# Editing a minibinder against a putative PadR family regulator

The target was a putative PadR family transcriptional regulator from Bacillota.

Target sequence: MVEGEMLKGVLKILVLKLISNEDLYGYALVKKLTQQSDGLVTIKEGTLYPILHSFEQSKDVSSYWQESETGRKRKYYQITEQGKETLKELITKWRQLETATNNVLGG

Starting binder sequence: NTIRDIRLEFRFDMMAYLSSSEFPKASLTDDDLKAIYSLIDDLSEDATDENVKKVKKKLKRLVKNEDNFKFIMKIIDSFVKEMRQ

In silico complex, binder last:
């Protein structure tokens, strides 16, 4: 079972990375996260939107509404220039954590 | 798969709006918000005409701002249209 605070920190990095590749609406983001993680990581709407809101508050992500082909209003999220810098920093810190963790665990 | 995708897209699109600043929550109690979320969950799993009518009536009572209500209705109407195809 996927657990706790460690997962939430990783989810923030993964969400921002996916948005950096293309503008995405909520469910499209979840599908890509699930597909690219081979089903190991997914996210529910109740967890996703607080993460996206946090990025909007920090100005790492902006959003806009667009109509789908069926007329449904959809909120797309777009990485900002600041968000690209944040993503770079998050990836660097993740790489440092990965190295430190492997050194302690012997992997 | 297509039906499951339509339902999930509805839930995510609705949550995008309900969690946004475009949907002011200051006039809603926590119980009102919980009720709204519960109605959306219910509708996502039961899009019969009977349930759509019931959910819309209850949402009308809970969402007093007309612009907010109309926005929610557009998301619901699109969902229902997709479910009928």
């Amino acid at each position: 079972m996927v657990e706790g605070e460690m997962l939430k920190g990783v989810l923030k990095i993964l969400v921002l990375k996916l948005i950096s590749n293309e503008d995405l609406y909520g469910y499209a983001l979840v599908k890509k996260l699930t597909q690219q993680s081979d089903g190991l990581v997914t996210i529910k709407e109740g967890t996703l939107y607080p993460i996206l809101h946090s990025f909007e508050q920090s100005k790492d992500v902006s959003s806009y509404w667009q109509e789908s082909e069926t007329g449904r209003k959809r909120k797309y999220y777009q990485i900002t220039e600041q968000g690209k810098e944040t993503l770079k920093e998050l990836i660097t810190k993740w790489r440092q954590l990965e190295t430190a963790t492997n050194n302690v665990l012997g992997g | 798969n297509t039906i499951r995708d339509i339902r999930l897209e509805f839930r995510f699109d609705m949550m995008a709006y309900l969690s946004s600043s475009e949907f002011p929550k200051a006039s809603l109690t926590d119980d009102d918000l919980k009720a709204i979320y519960s109605l959306i969950d219910d509708l996502s799993e039961d899009a019969t005409d009977e349930n759509v009518k019931k959910v819309k009536k209850k949402l009308k009572r809970l969402v007093k701002n007309e612009d907010n209500f109309k926005f929610i209705m557009k998301i619901i109407d699109s969902f229902v249209k997709e479910m009928r195809q």

All structures and binding effects described here were computed rather than measured.

## Glutamate 9 to isoleucine, phenylalanine 12 to isoleucine, glutamate 82 to lysine

The starting binder served as the first reference. Its Glu9 touched target Tyr25, Tyr27, Lys31 and Arg74, its Phe12 lay among target residues including Tyr27, Val30, Leu48 and Tyr49, and its Glu82 engaged target Thr70 and Arg72. Predicted affinity fell sharply, and the variant could not be placed reliably on the target. Lost salt bridges and lost aromatic packing were both plausible causes.

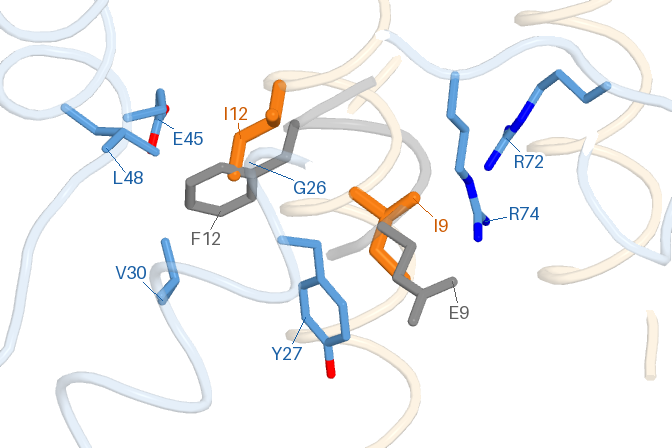
Phenylalanine 12 and glutamate 9 to isoleucine near target Tyr27, Val30 and Arg74, with old side chains gray, new ones orange and target residues blue. These views use one predicted model apiece and draw its polar contacts as dashes; the discussion ignores those that don't recur across predictions.

## Methionine 15 to alanine, proline 24 to lysine, isoleucine 75 to asparagine

In binder helix 1, Met15 rested against target Glu45 and Tyr49. Neither binder Pro24, in a loop, nor Ile75, in helix 4, had a lasting target contact. This variant ranked higher and became the reference. Ala15 kept both partners, while Asn75 met target Arg72 and hydrogen-bonded to the Lys73 backbone. These added contacts may have helped, although no edit could be credited alone.

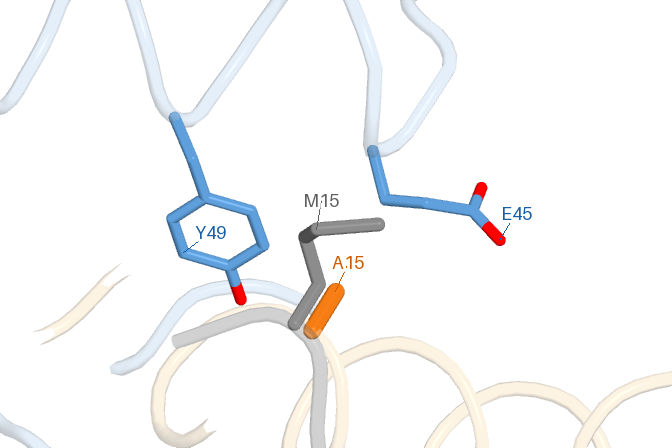
Methionine 15 to alanine beside target Glu45 and Tyr49.

## Glutamate 9 to arginine, alanine 16 to glycine, glutamate 82 to serine

Binder Glu9 and Glu82 formed salt bridges with target Arg74 and Arg72, respectively, and binder Ala16 touched target Tyr49. The calculation strongly disfavored the combination. Arg9 brought positive charge close to both target arginines, Gly16 only grazed Tyr49, and Ser82 had no steady partner. Replacing attraction with repulsion probably contributed.

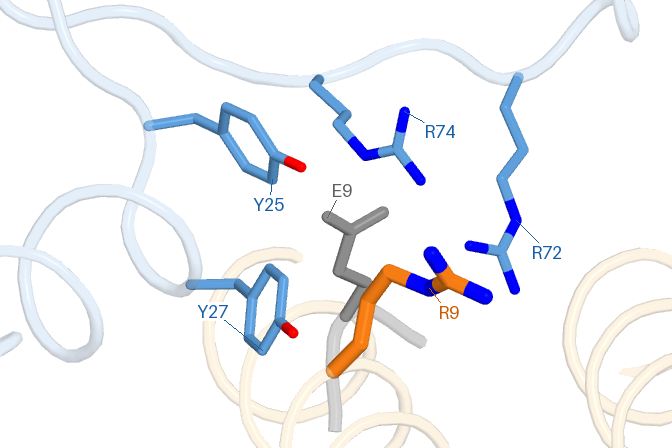
Glutamate 9 to arginine among target Tyr25, Tyr27, Arg72 and Arg74.

## Asparagine 75 to methionine

Binder Asn75 lay against target Arg72 and hydrogen-bonded to the Lys73 backbone. With methionine there, predicted affinity was essentially unchanged, and the reference kept asparagine. Met75 contacted both target residues without the hydrogen bond, suggesting that packing could stand in for it.

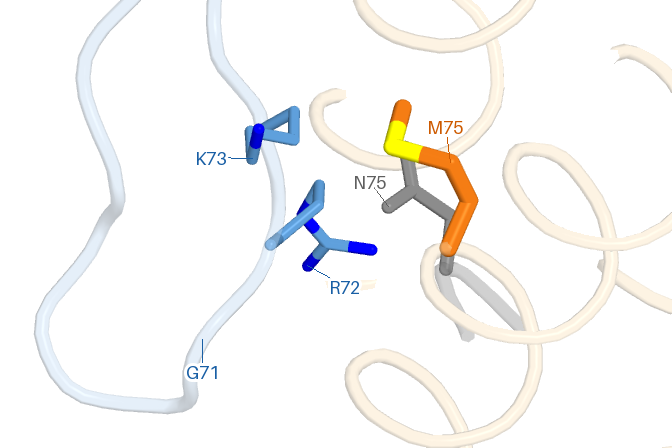
Asparagine 75 to methionine near target Gly71, Arg72 and Lys73.

## Aspartate 13 to glutamate, phenylalanine 79 to methionine

Asp13 of binder helix 1 formed salt bridges with target Arg72 and Arg74, while binder Phe79 only brushed Arg72. The variant ranked lower. Glu13 kept both bridges and Met79 remained peripheral, but binder Phe10 lost contact with Arg72 and binder Ser78 lost a hydrogen bond to target Thr70. Either edit may have disturbed its neighbors despite conserving charge.

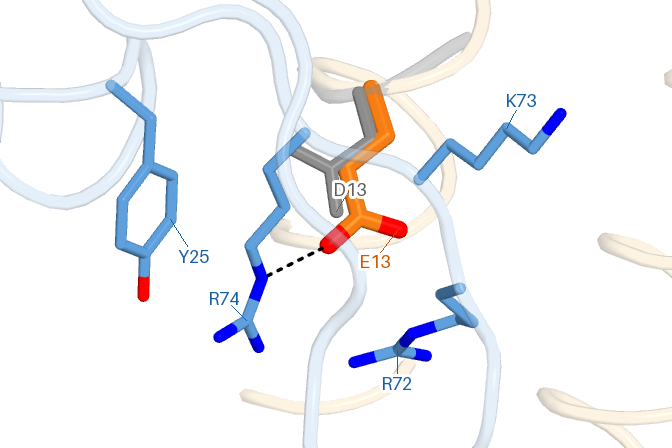
Aspartate 13 to glutamate with target Arg72 and Arg74.

## Phenylalanine 10 to lysine, phenylalanine 79 to histidine

Binder Phe10 leaned on target Arg72, which binder Phe79 scarcely reached. Predicted affinity was far lower, and no dependable model of the complex emerged. Lysine might have repelled the arginine, or removing two hydrophobic rings might have loosened the binder's own fold.

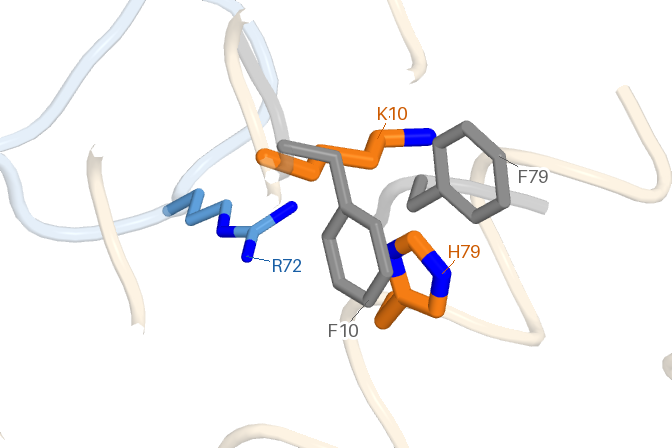
Phenylalanine 10 to lysine and phenylalanine 79 to histidine around target Arg72.

## Arginine 11 to lysine, aspartate 13 to valine, alanine 16 to glycine

Along binder helix 1, Arg11 paired with target Glu45, Asp13 paired with target Arg72 and Arg74, and Ala16 touched target Tyr49. Together these edits were expected to hurt greatly. Lys11 held no steady contact, and Val13 and Gly16 made only glancing ones. Losing the acid beside two arginines was a likely cost, though it was not tested alone.

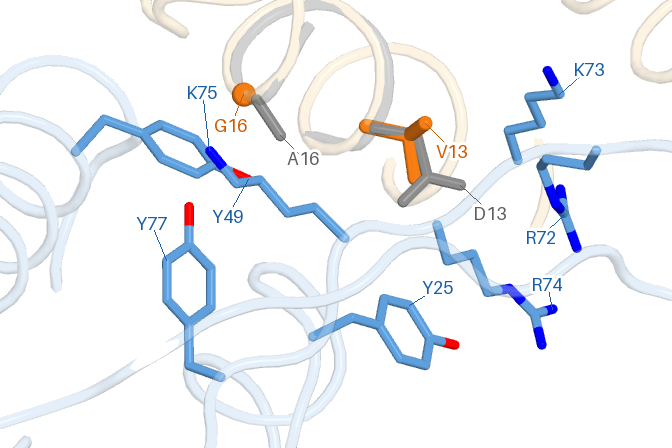
Aspartate 13 to valine and alanine 16 to glycine near target Tyr49, Arg72 and Arg74.

## Leucine 8 to arginine, tyrosine 17 to aspartate

Binder Leu8 and Tyr17 rested on target Tyr27 and Trp65, respectively. This variant ranked far lower than the reference. Arg8 still reached Tyr27, but Asp17 hardly met Trp65, and salt bridges to target Lys31 and Glu45 disappeared elsewhere. Charged side chains may have been poor replacements against these aromatic surfaces.

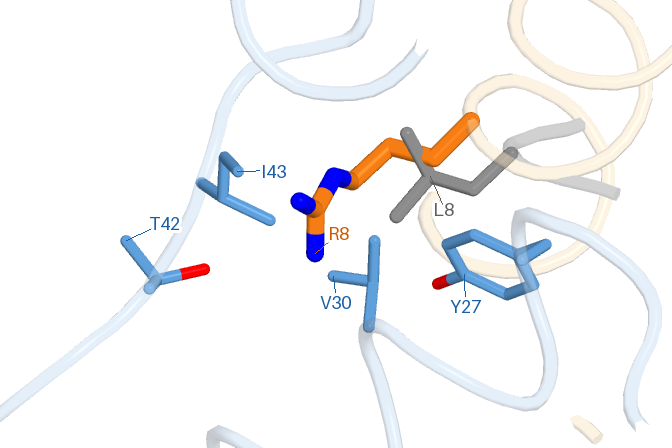
Leucine 8 to arginine near target Tyr27, Val30 and Ile43.

## Alanine 16 to valine

The methyl group of binder Ala16 sat against target Tyr49. Predicted affinity fell with valine. Val16 reached target Lys75 as well as Tyr49, but binder Phe12 lost target Val30 and Lys44, and binder Arg11 lost its salt bridge. The branched side chain probably shifted how helix 1 was seated, gaining a local contact at the expense of others.

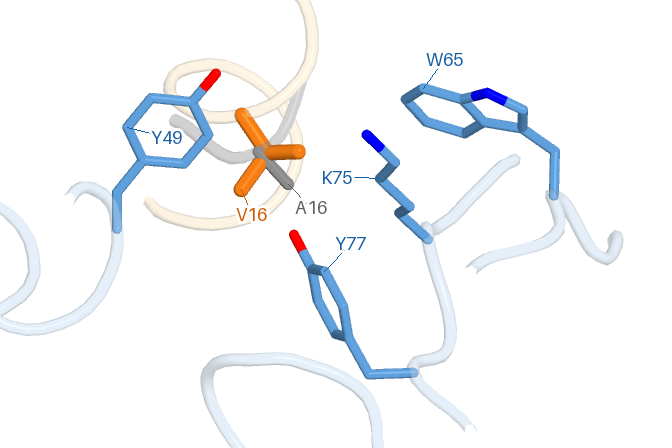
Alanine 16 to valine among target Tyr49, Trp65 and Lys75.

## Arginine 4 to glycine, glutamate 82 to tyrosine

Binder Arg4 skimmed target Tyr27, while binder Glu82 hydrogen-bonded to target Thr70 and paired with Arg72. The calculation disfavored these edits. Neither new residue held a target contact, and polar links to target Lys31 and Trp65 also vanished. The missing carboxylate could have accounted for this, as could glycine's tendency to weaken helices.

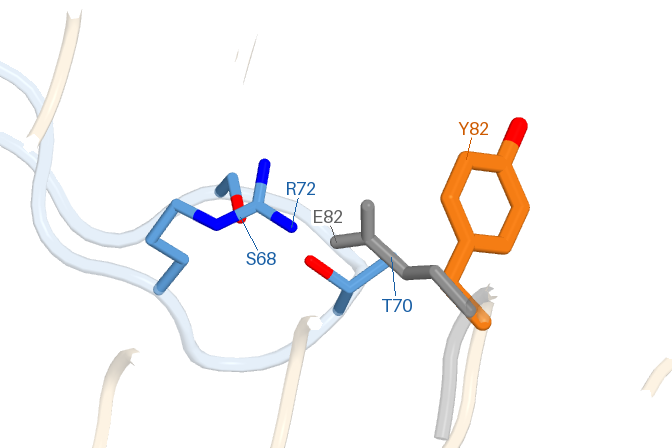
Glutamate 82 to tyrosine near target Ser68, Thr70 and Arg72.

## Alanine 16 to methionine, phenylalanine 71 to leucine, glutamate 82 to methionine

In the binder, Ala16 touched target Tyr49, Phe71 covered target Trp65 and Lys73, and Glu82 engaged target Thr70 and Arg72. Predicted affinity fell steeply. The modelled complex was too uncertain for contacts to be read, though crowding at position 16 would have been consistent with the valine result.

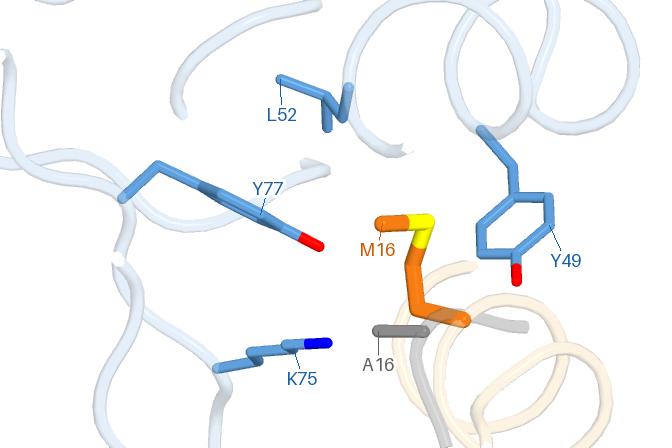
Alanine 16 to methionine near target Tyr49, Leu52 and Lys75.

## Phenylalanine 10 to methionine, phenylalanine 12 to methionine, phenylalanine 71 to tyrosine

Binder Phe10 touched target Arg72, binder Phe12 occupied the target patch around Val30 and Leu48, and binder Phe71 met target Trp65 and Lys73. The variant ranked lower. Met10 retained Arg72, but Met12 lost target Lys44 and Leu48, and Tyr71 gave up Trp65 while hydrogen-bonding to the Lys73 backbone. Less complete packing at position 12 or 71 was a reasonable explanation.

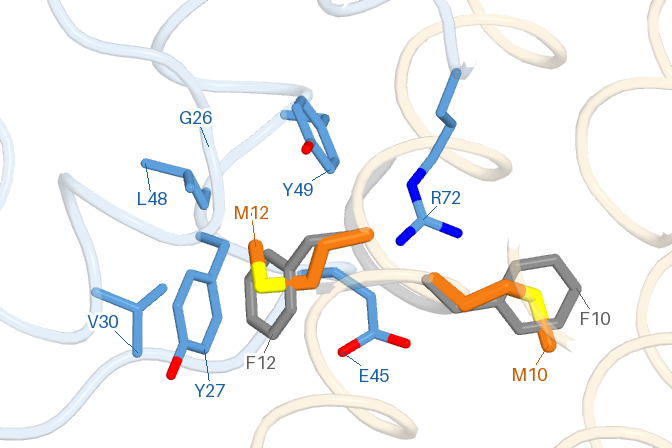
Phenylalanines 12 and 10 to methionine with target Tyr27, Val30, Leu48, Tyr49 and Arg72.

## Glutamate 9 to serine

Binder Glu9 hydrogen-bonded to target Tyr25, touched Tyr27 and formed a salt bridge with Arg74. Predicted affinity rose, and this variant became the reference. Ser9 kept the Tyr27 contact and hydrogen-bonded to target Arg72 and Arg74, with its backbone also bonding to Arg72. A small polar residue apparently suited these arginines better than the longer glutamate, even without a charge.

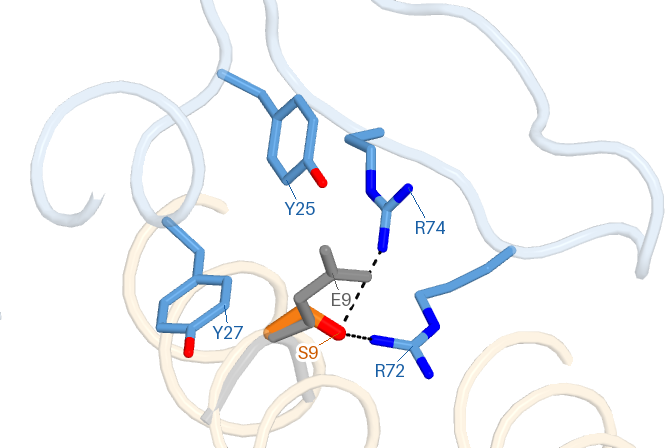
Glutamate 9 to serine among target Tyr25, Tyr27, Arg72 and Arg74.

## Alanine 15 to methionine, lysine 74 to glycine

Binder Ala15 touched target Glu45 and Tyr49, while binder Lys74 paired with target Glu67 and lay against Gly71 and Lys73. The ranking hardly moved, so neither edit was kept. Met15 had the same partners as alanine, and Gly74 had none. Either both positions were tolerant or the effects offset each other.

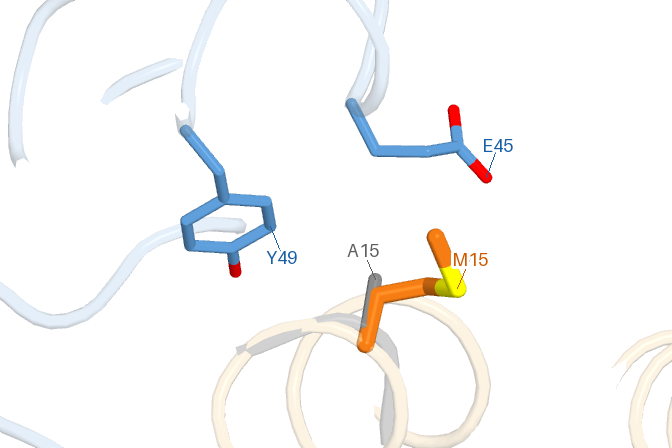
Alanine 15 to methionine beside target Glu45 and Tyr49.

## Arginine 11 to isoleucine, tyrosine 17 to isoleucine

Binder Arg11 formed a salt bridge with target Glu45, and binder Tyr17 rested on target Trp65. The calculation favored this pair, and both edits entered the reference. Ile11 packed against Glu45 and Ile17 against Trp65. Binder Ser20 also reached Trp65, and the backbone of binder Ile6 hydrogen-bonded to target Arg72. Compact hydrophobic side chains may have seated helix 1 better, but their separate effects were unresolved.

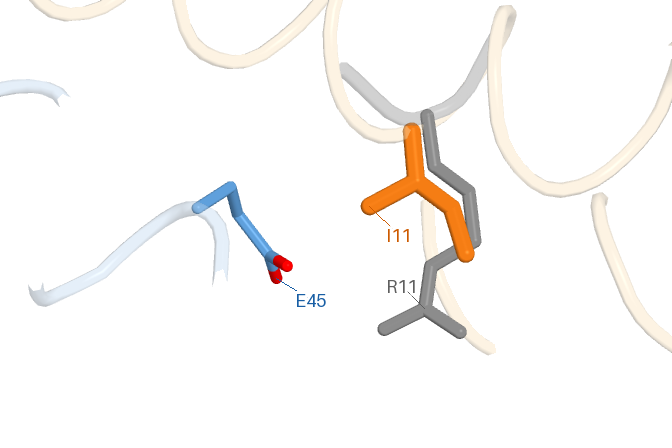
Arginine 11 to isoleucine beside target Glu45.

## Leucine 8 to isoleucine

Binder Leu8 lay against target Tyr27. Its isomer left predicted affinity about level, and leucine stayed. Ile8 preserved the contact, while binder Ser78 gained a hydrogen bond to the target Gly71 backbone. The tyrosine ring seemed to accept either aliphatic shape.

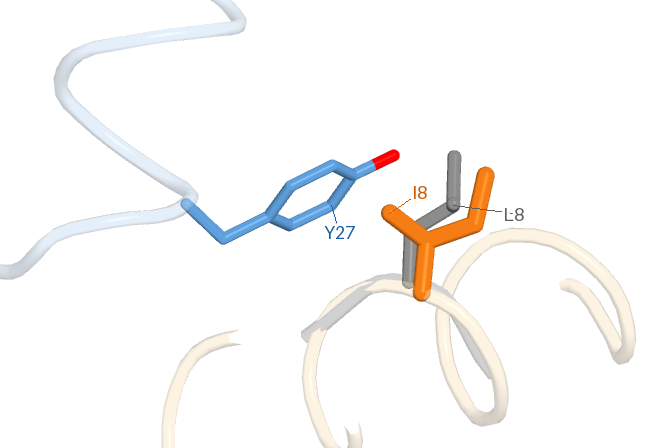
Leucine 8 to isoleucine beside target Tyr27.

## Aspartate 5 to proline, serine 20 to aspartate, glutamate 22 to proline

Binder Asp5 hydrogen-bonded to target Tyr27 and paired with Lys31. In the binder loop, Ser20 and Glu22 touched target Trp65, with Glu22 also hydrogen-bonding to it. The variant ranked much lower. Asp20 gained a salt bridge to target Lys75, but Pro5 only grazed Tyr27 and Pro22 had no steady partner. Lost polar contacts or proline's backbone constraints probably outweighed the gain.

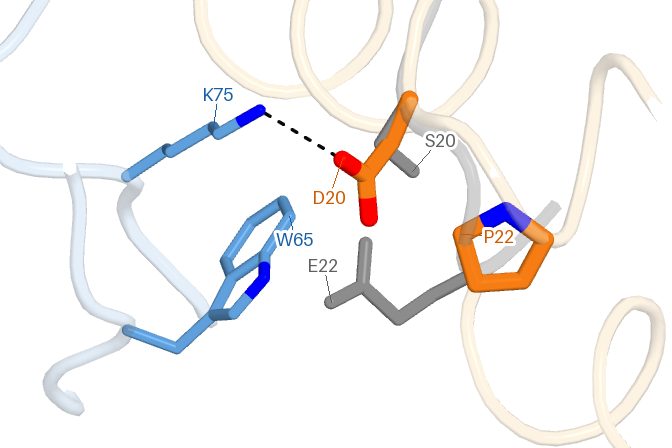
Serine 20 to aspartate and glutamate 22 to proline near target Trp65 and Lys75.

## Aspartate 5 to glutamate, asparagine 75 to glutamate

Binder Asp5 engaged target Tyr27 and Lys31, and binder Asn75 met target Arg72 and Lys73. The two glutamates were expected to hurt substantially. Glu5 kept the salt bridge but lost Tyr27. Glu75 kept Arg72 and the Lys73 backbone hydrogen bond but no longer packed against Lys73, and binder Lys74 lost packing with target Glu67 and Lys73. The longer acids may have fitted poorly, although these changes only partly explained so large a drop.

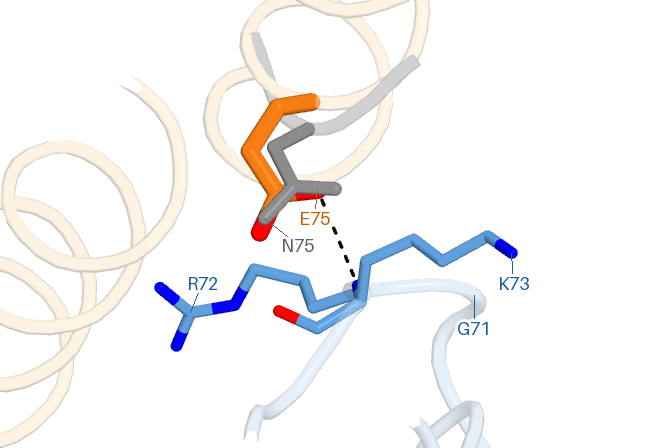
Asparagine 75 to glutamate near target Gly71, Arg72 and Lys73.

## The final design and what the target favored

The best design was the reference established by arginine 11 to isoleucine and tyrosine 17 to isoleucine. It also carried glutamate 9 to serine, methionine 15 to alanine, proline 24 to lysine and isoleucine 75 to asparagine. Its predicted affinity was far higher than that of the starting binder, and its interface was modelled with confidence.

Final binder sequence: NTIRDIRLSFIFDMAAILSSSEFKKASLTDDDLKAIYSLIDDLSEDATDENVKKVKKKLKRLVKNEDNFKFIMKNIDSFVKEMRQ

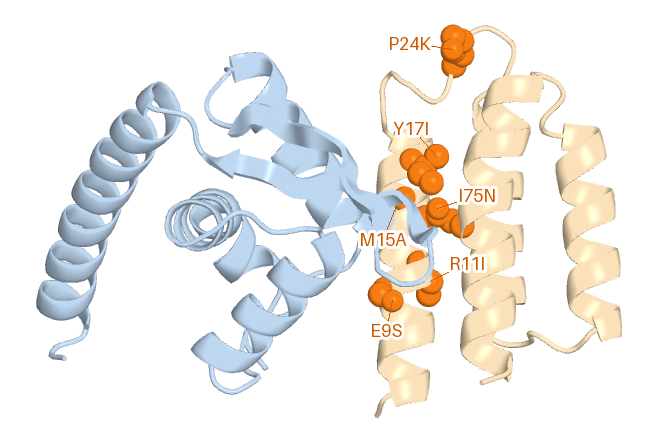
The final complex, with the target pale blue, the binder pale orange and side chains that differ from the start shown as orange spheres.

The predictions favored an interface carried mainly by binder helix 1. Its Phe12 spread an aromatic ring across the target patch around Tyr27, Val30, Leu48 and Tyr49, while its Asp5 and Asp13 supplied short acids for target Lys31 and for Arg72 and Arg74, respectively. Single edits gave the clearest preferences: a small hydrogen-bonding serine at position 9, alanine over valine at 16, and either leucine or isoleucine at 8. Isoleucines at 11 and 17 were favored as a pair.

The binder's loop and helix 4 supplied the supporting contacts. Glu22 and Phe71 met target Trp65, Glu82 engaged target Thr70 and Arg72, and position 75 accepted asparagine or methionine.

The calculation disfavored variants with positive charge at binder positions 9, 10 or 82 near the target arginines, charges at 8 and 17, a nonaromatic residue at 12, glycine or added bulk at 16, prolines at 5 and 22, or replacements for the acids at 5, 13 and 82. Apart from valine at 16, these cautions came from combined edits, so each was less certain on its own.